Designing a minibinder against a Methylophilaceae DUF3291 protein

The target is a DUF3291 domain-containing protein from a Methylophilaceae bacterium: MALLSMTRLQLKSISLLPKFIIQNERVVKQLRMSDGFLNGKTMIDFNLAAWTTTLWQNEEAMRAFYTSGAHRNIMPTLSNYSNEAVVCHISFDGDGLPDWHFVHEKLSTIGKFSTVLTQPTQNHLNKKIVMPKVTFLTRPIKPSK

The starting binder has 67 residues: MKLSPKEIAKILKSFKKEMIEAFSQYKKDDDDDDGDGDDDDDDDDDKKELLSWMKQVFVFVMQYLLQ

The site combines a helical stretch of the target, from I14 to R32, with strand and loop residues at I44 to L48 and T135 to R139. The binder's first helix lies along target P18, I21, I22 and K29, while its second reaches both the helical stretch and the loops bearing F46 and F136. All structures and binding effects here are predictions, not measurements. Each candidate applies one or more swaps to the parent sequence, the best design so far, and is compared with it.

What does D46→E do in the binder's second helix? The candidate ranks about level with the parent sequence, which stays. Binder D46 forms a salt bridge with target R32, whereas the longer glutamate only grazes target K29, so that bridge appears dispensable.

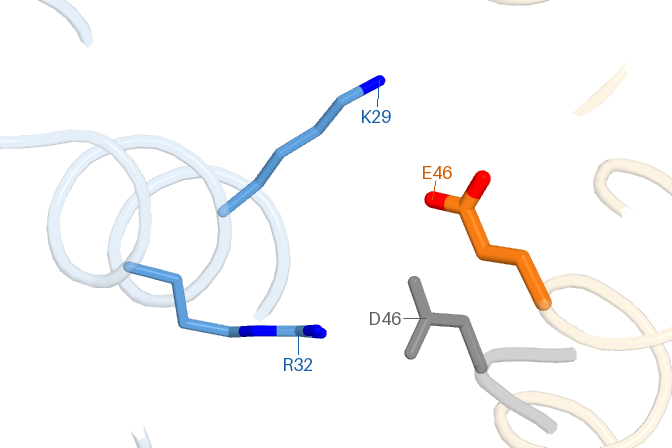
D46→E is shown near target K29 and R32, with the old side chain gray, the new one orange and target residues blue. Dashes in these pictures mark polar contacts in a single prediction; only those that persist from model to model count as bonds in the text.

How does a charge reversal in the first helix, D30→R, fare? Predicted binding is essentially unchanged, and the swap is not kept. A salt bridge to target K29 gives way to two neighbouring positive charges. The contacts alone do not explain why this is tolerated.

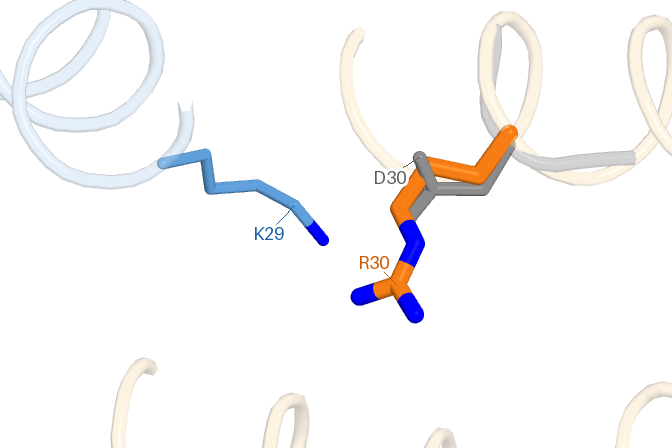
D30→R is shown beside target K29, with the old binder laid onto the new pose.

What follows from Y26→Q/D46→Q/F60→Y/Q63→I? This candidate underperforms in silico and has no reliable placement on the target. In the parent sequence, binder F60 sits in a largely nonpolar pocket that includes target L17, I44, F46, L48 and L137. Burying a hydroxyl there could be costly, but the other swaps alter residues facing target K29, R32, F46 and F136, so the cause is unresolved.

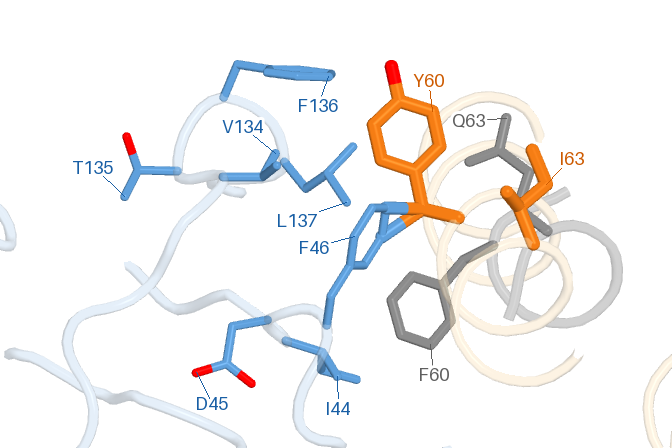
F60→Y and Q63→I are shown with target I44, F46, F136 and L137.

Where does D30→T/D46→E/V57→Y/L65→P rank? It ranks worse, and its bound arrangement is uncertain. Binder V57 originally rests against target I21 and L137, and binder L65 against target I14. Tyrosine may crowd the first spot, while proline, lacking a backbone hydrogen bond donor, may disturb the end of the second helix.

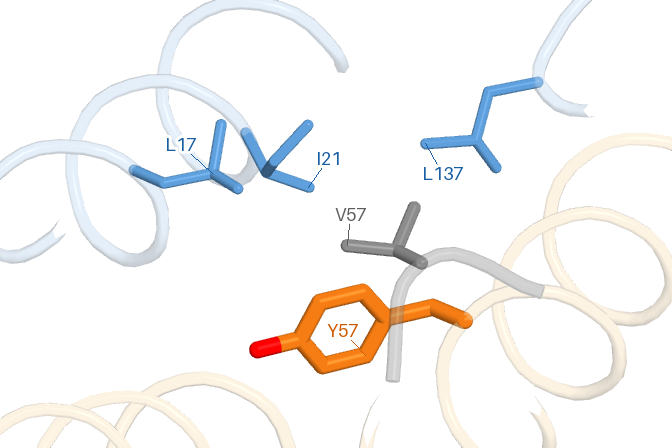
V57→Y is shown with target L17, I21 and L137, with the variant laid onto the earlier design's pose.

What is the effect of E18→D/V57→Y/F60→Y? The set is predicted to weaken binding, and no dependable model of the complex emerges. It shortens the binder's acid beside target P18 and puts tyrosines at two positions facing target L137. Each tyrosine has appeared in an earlier losing set, which casts suspicion on them without isolating either.

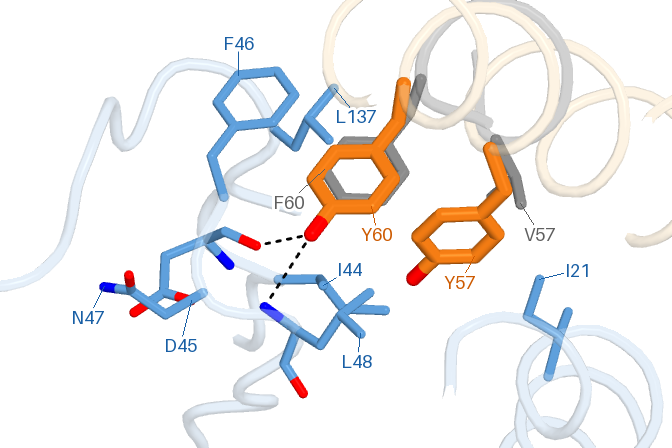
F60→Y and V57→Y are shown among target I21, I44, F46, L48 and L137.

How does the binder respond to Q56→R/Q63→E/L65→D? Predicted binding is weaker, with the new contacts unresolved. Both binder glutamines originally touch target F136, and binder L65 meets target I14. All three swaps put charge beside nonpolar surface, where shedding water is costly, though they need not all be harmful.

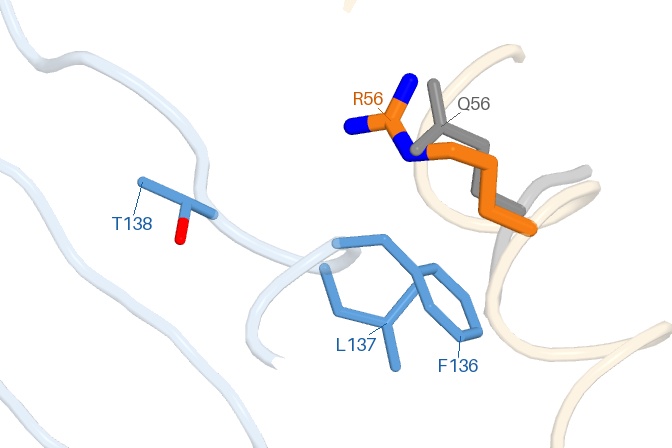
Q56→R is shown near target F136, L137 and T138.

What happens with Y64→I alone? The candidate ranks worse and cannot be positioned with confidence. Binder Y64, near the end of the second helix, spans target I14 and L48. Isoleucine is hydrophobic too, so the loss suggests that the reach or flat shape of the ring matters.

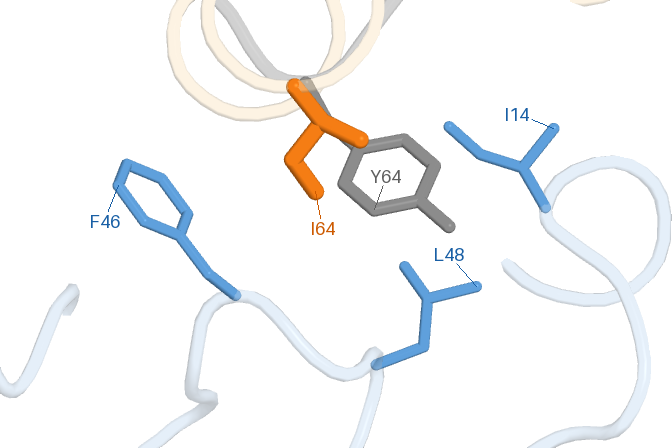
Y64→I is shown with target I14, F46 and L48.

What comes of E18→D/D44→K/W53→Y? It outperforms the starting design in silico and becomes the parent sequence. Binder D18 keeps the contact with target P18, and binder position 44 has no lasting contact before or after. Binder Y53 gives up tryptophan's hydrogen bond to target E25, stays against L137 and R139, and adds I21. A better fit of the smaller ring is plausible, but the swaps are not tested separately.

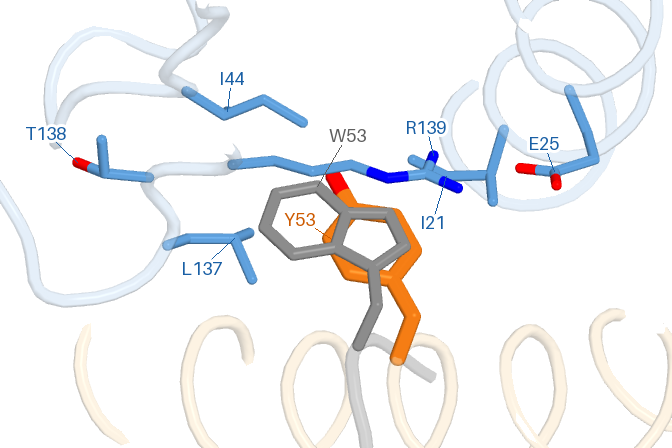
W53→Y is shown among target I21, E25, L137 and R139.

How does V61→F in the second helix compare? It is predicted to bind far more weakly, with no trustworthy bound structure. Binder V61 touches target I14, and there is probably too little room at that position for a phenyl ring.

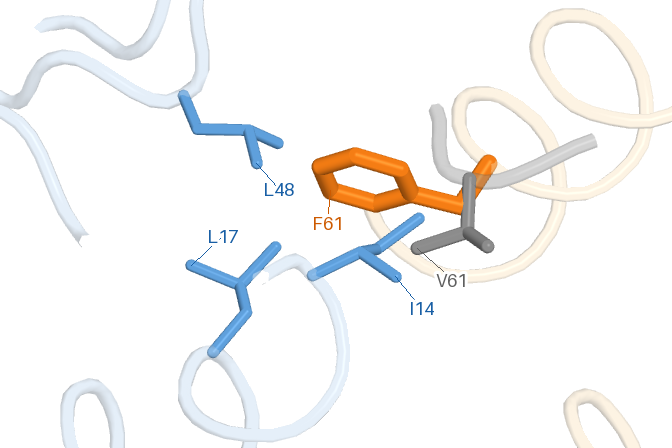
V61→F is shown with target I14, L17 and L48.

What does A22→E do in the first helix? Predicted binding is much stronger, and the swap joins the parent sequence. Alanine touches target P18 and I22; glutamate keeps both and reaches target K19, lying against it and forming a salt bridge. Binder L50 also gains contact with target I22. Glutamate seems to suit this spot because its carbon stem covers nonpolar surface while its tip meets an opposite charge.

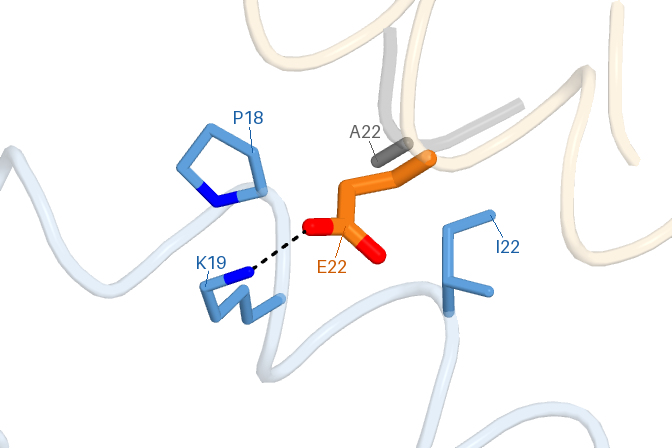
A22→E is shown beside target P18, K19 and I22.

Where does F23→V/M54→L/F60→E/Y64→F land? It ranks far worse, and its position on the target is uncertain. Binder F23 and M54 only brush target I22 in the parent sequence, while binder Y64 covers target I14, F46 and L48. The likeliest problem is exchanging the pocket-filling binder F60 for an acid near target D45, although the other swaps may contribute.

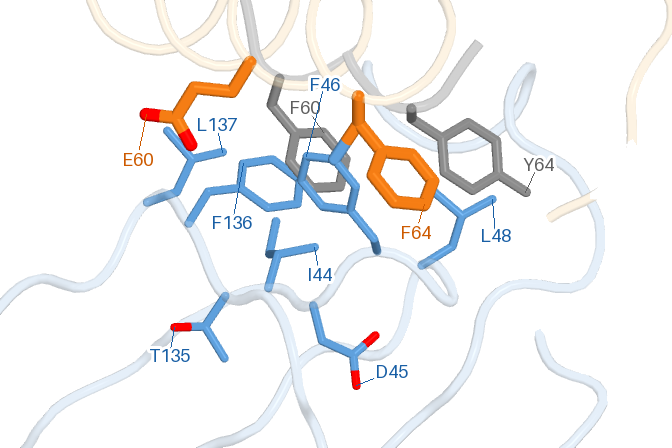
F60→E and Y64→F are shown with target I44, D45, F46, L48 and L137.

Does Y26→W in the first helix change the ranking? It makes little difference, so tyrosine stays. Binder Y26 lies along target I22, E25 and R26, and tryptophan retains I22 and R26. The larger ring finds no new partner.

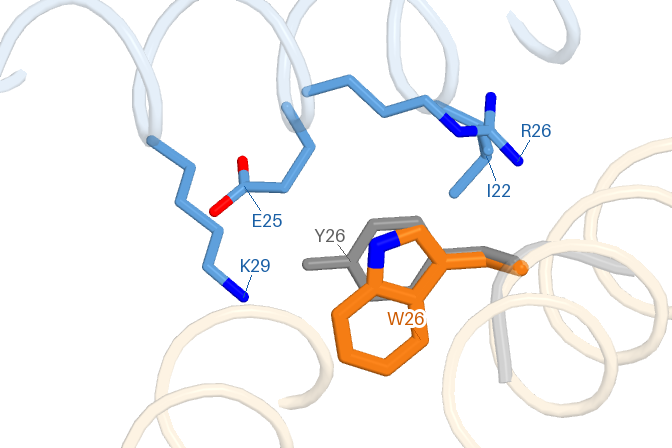
Y26→W is shown near target I22, E25, R26 and K29.

What results from E22→K/D29→N/Y53→F/F60→L? The candidate is predicted to bind more weakly. Binder K22 keeps its neighbours but loses the salt bridge to target K19, and binder N29 loses the one to target R26. Binder L60 no longer reaches target L17, D45, T135 or F136. Binder F53 adds target I44 and R139, and other contacts shift both ways, but the lost charge pairs and emptier pocket plausibly outweigh the gains.

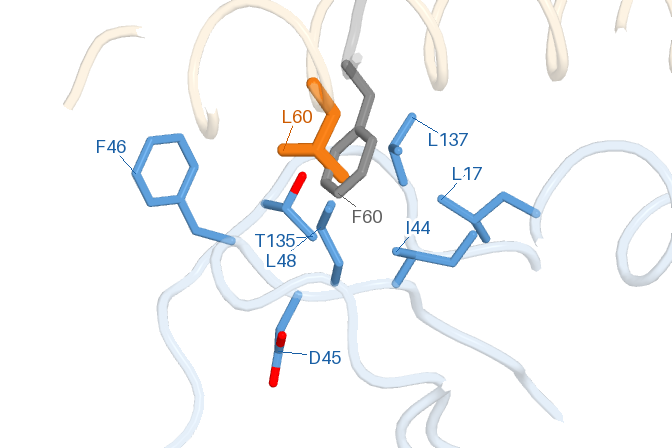
F60→L is shown among target L17, I44, F46, L48 and L137.

What does Q56→R do by itself? Predicted binding stays about the same, and the parent sequence is retained. Glutamine only skims target F136 and L137, while arginine settles against F136. Gains elsewhere, including a salt bridge from binder D43 to target K29, may be offset by binder F60 losing target L17 and T135.

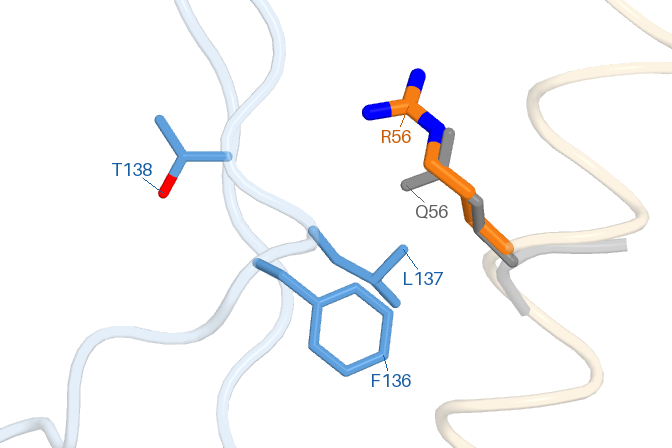
Q56→R is shown beside target F136, L137 and T138.

How does F15→Y/E22→R/F60→W perform? It underperforms in silico by a wide margin. Binder Y15 and W60 add hydrogen bonds to the target backbone at I14 and I44, respectively, and W60 keeps the pocket contacts. However, binder R22 loses the salt bridge to target K19 and the contact with I22, and binder Y64 comes away from target L48. Charge reversal or pocket crowding could be responsible; either way, new hydrogen bonds do not guarantee a better design.

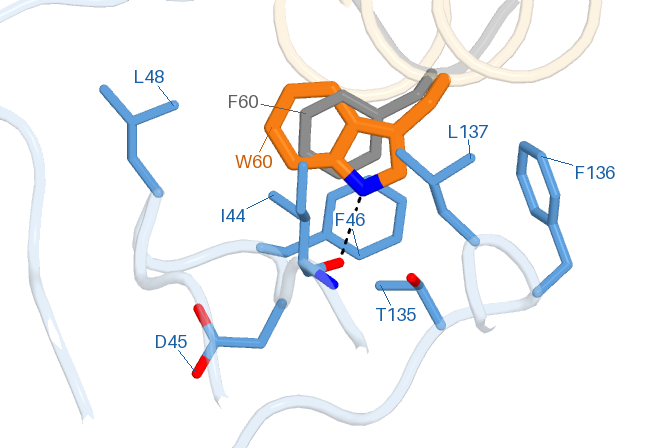
F60→W is shown with target I44, D45, F46, L48 and F136.

What happens when the second helix takes Q56→R/V57→A/V61→A/Q63→L? The candidate is predicted to bind more tightly and becomes the parent sequence. Binder R56 hydrogen bonds to the backbone of target F136 and T138, and binder L63 lies against both target F46 and F136. Binder A57 gives up target L17 and I21 but keeps L137. Binder A61 still touches target I14, which binder F15 and F60 now reach too. The alanines may let the helix sit closer; since Q56→R alone changes little, the gain seems to need at least one of its companions.

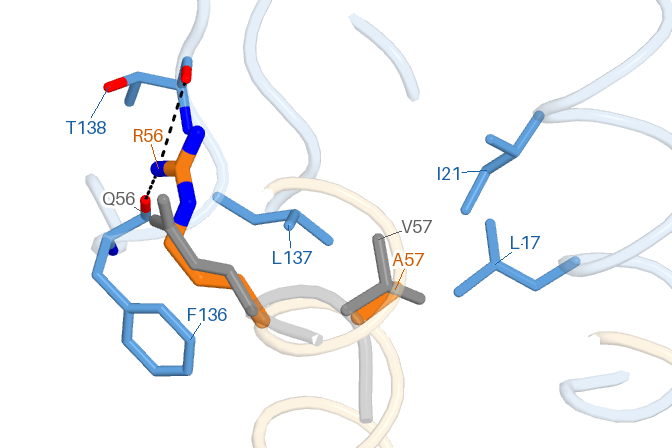
V57→A and Q56→R are shown with target L17, I21, F136, L137 and T138.

What is the outcome of F23→L/L50→Y/R56→Q/L63→A? These swaps are predicted to weaken binding greatly. Binder Q56 lacks arginine's hydrogen bonds to the target backbone, and binder A63 loses target F136. Binder Y50 keeps leucine's partners, target I22 and E25, but binder L23 has no stable contact, binder E22 stops packing against target P18 and K19, and binder Y26 leaves target I22. Both helices seem to lose grip, with no single swap clearly to blame.

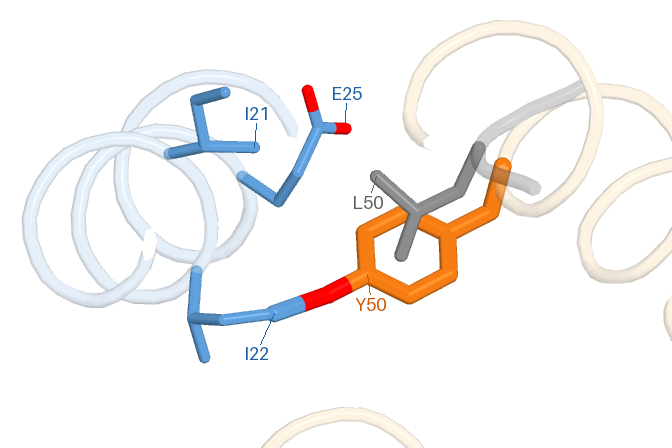
L50→Y is shown near target I21, I22 and E25.

How does Y64→F fare? It ranks about even with the parent sequence and is not adopted. Phenylalanine keeps the contacts with target I14, F46 and L48, while nearby contacts shuffle, including the loss of binder R56's hydrogen bond to target F136. Set beside Y64→I, this suggests that the ring matters more than the hydroxyl.

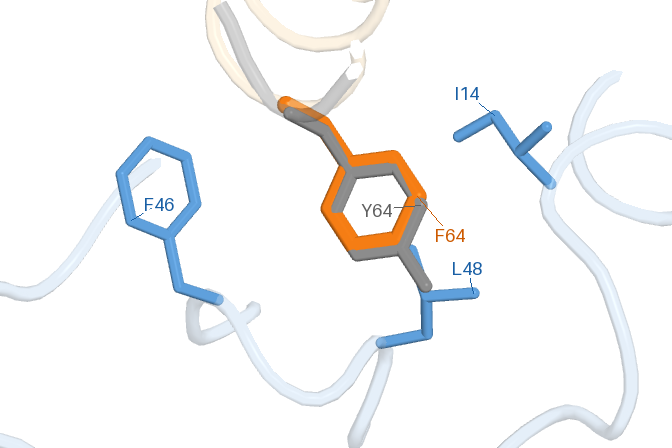
Y64→F is shown with target I14, F46 and L48.

The best design overall carries E18→D/A22→E/D44→K/W53→Y/Q56→R/V57→A/V61→A/Q63→L. It ranks far better than the start, and its interface is predicted with confidence.

Its sequence is: MKLSPKEIAKILKSFKKDMIEEFSQYKKDDDDDDGDGDDDDDDKDDKKELLSYMKRAFVFAMLYLLQ

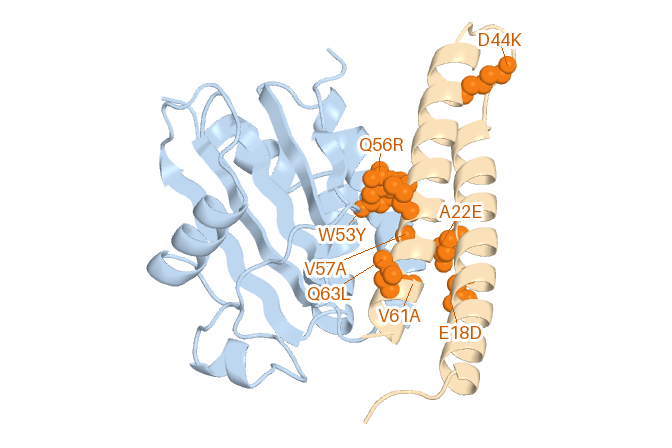
The whole final complex is shown with the target pale blue, the binder pale orange and side chains that differ from the start as orange spheres.

Against this target, the predictions favor a second helix that sets F60 into the pocket around target I44, F46, L48 and L137, with tyrosine or phenylalanine at binder position 64 covering target I14. They favor small residues at binder 57 and 61 together with R56 and L63 against the target's F136 loop, a combination supported as a group. Binder Y53, facing target I21, L137 and R139, likewise arrives as part of a set.

On the first helix, the clearest predicted preference is glutamate at binder 22, beside target P18, K19 and I22, although its salt bridge is absent from the final model. Binder D29, D30 and D46 pair with target R26, K29 and R32, but positions 30 and 46 each tolerate a swap that breaks the pair.

The predictions disfavor a bulky ring at binder 61 and isoleucine in place of the ring at 64. Every candidate that replaces F60, puts tyrosine at 57, makes 22 positive, or puts proline or aspartate at 65 also ranks worse. Those swaps always come with others, so the case for avoiding each is suggestive rather than settled.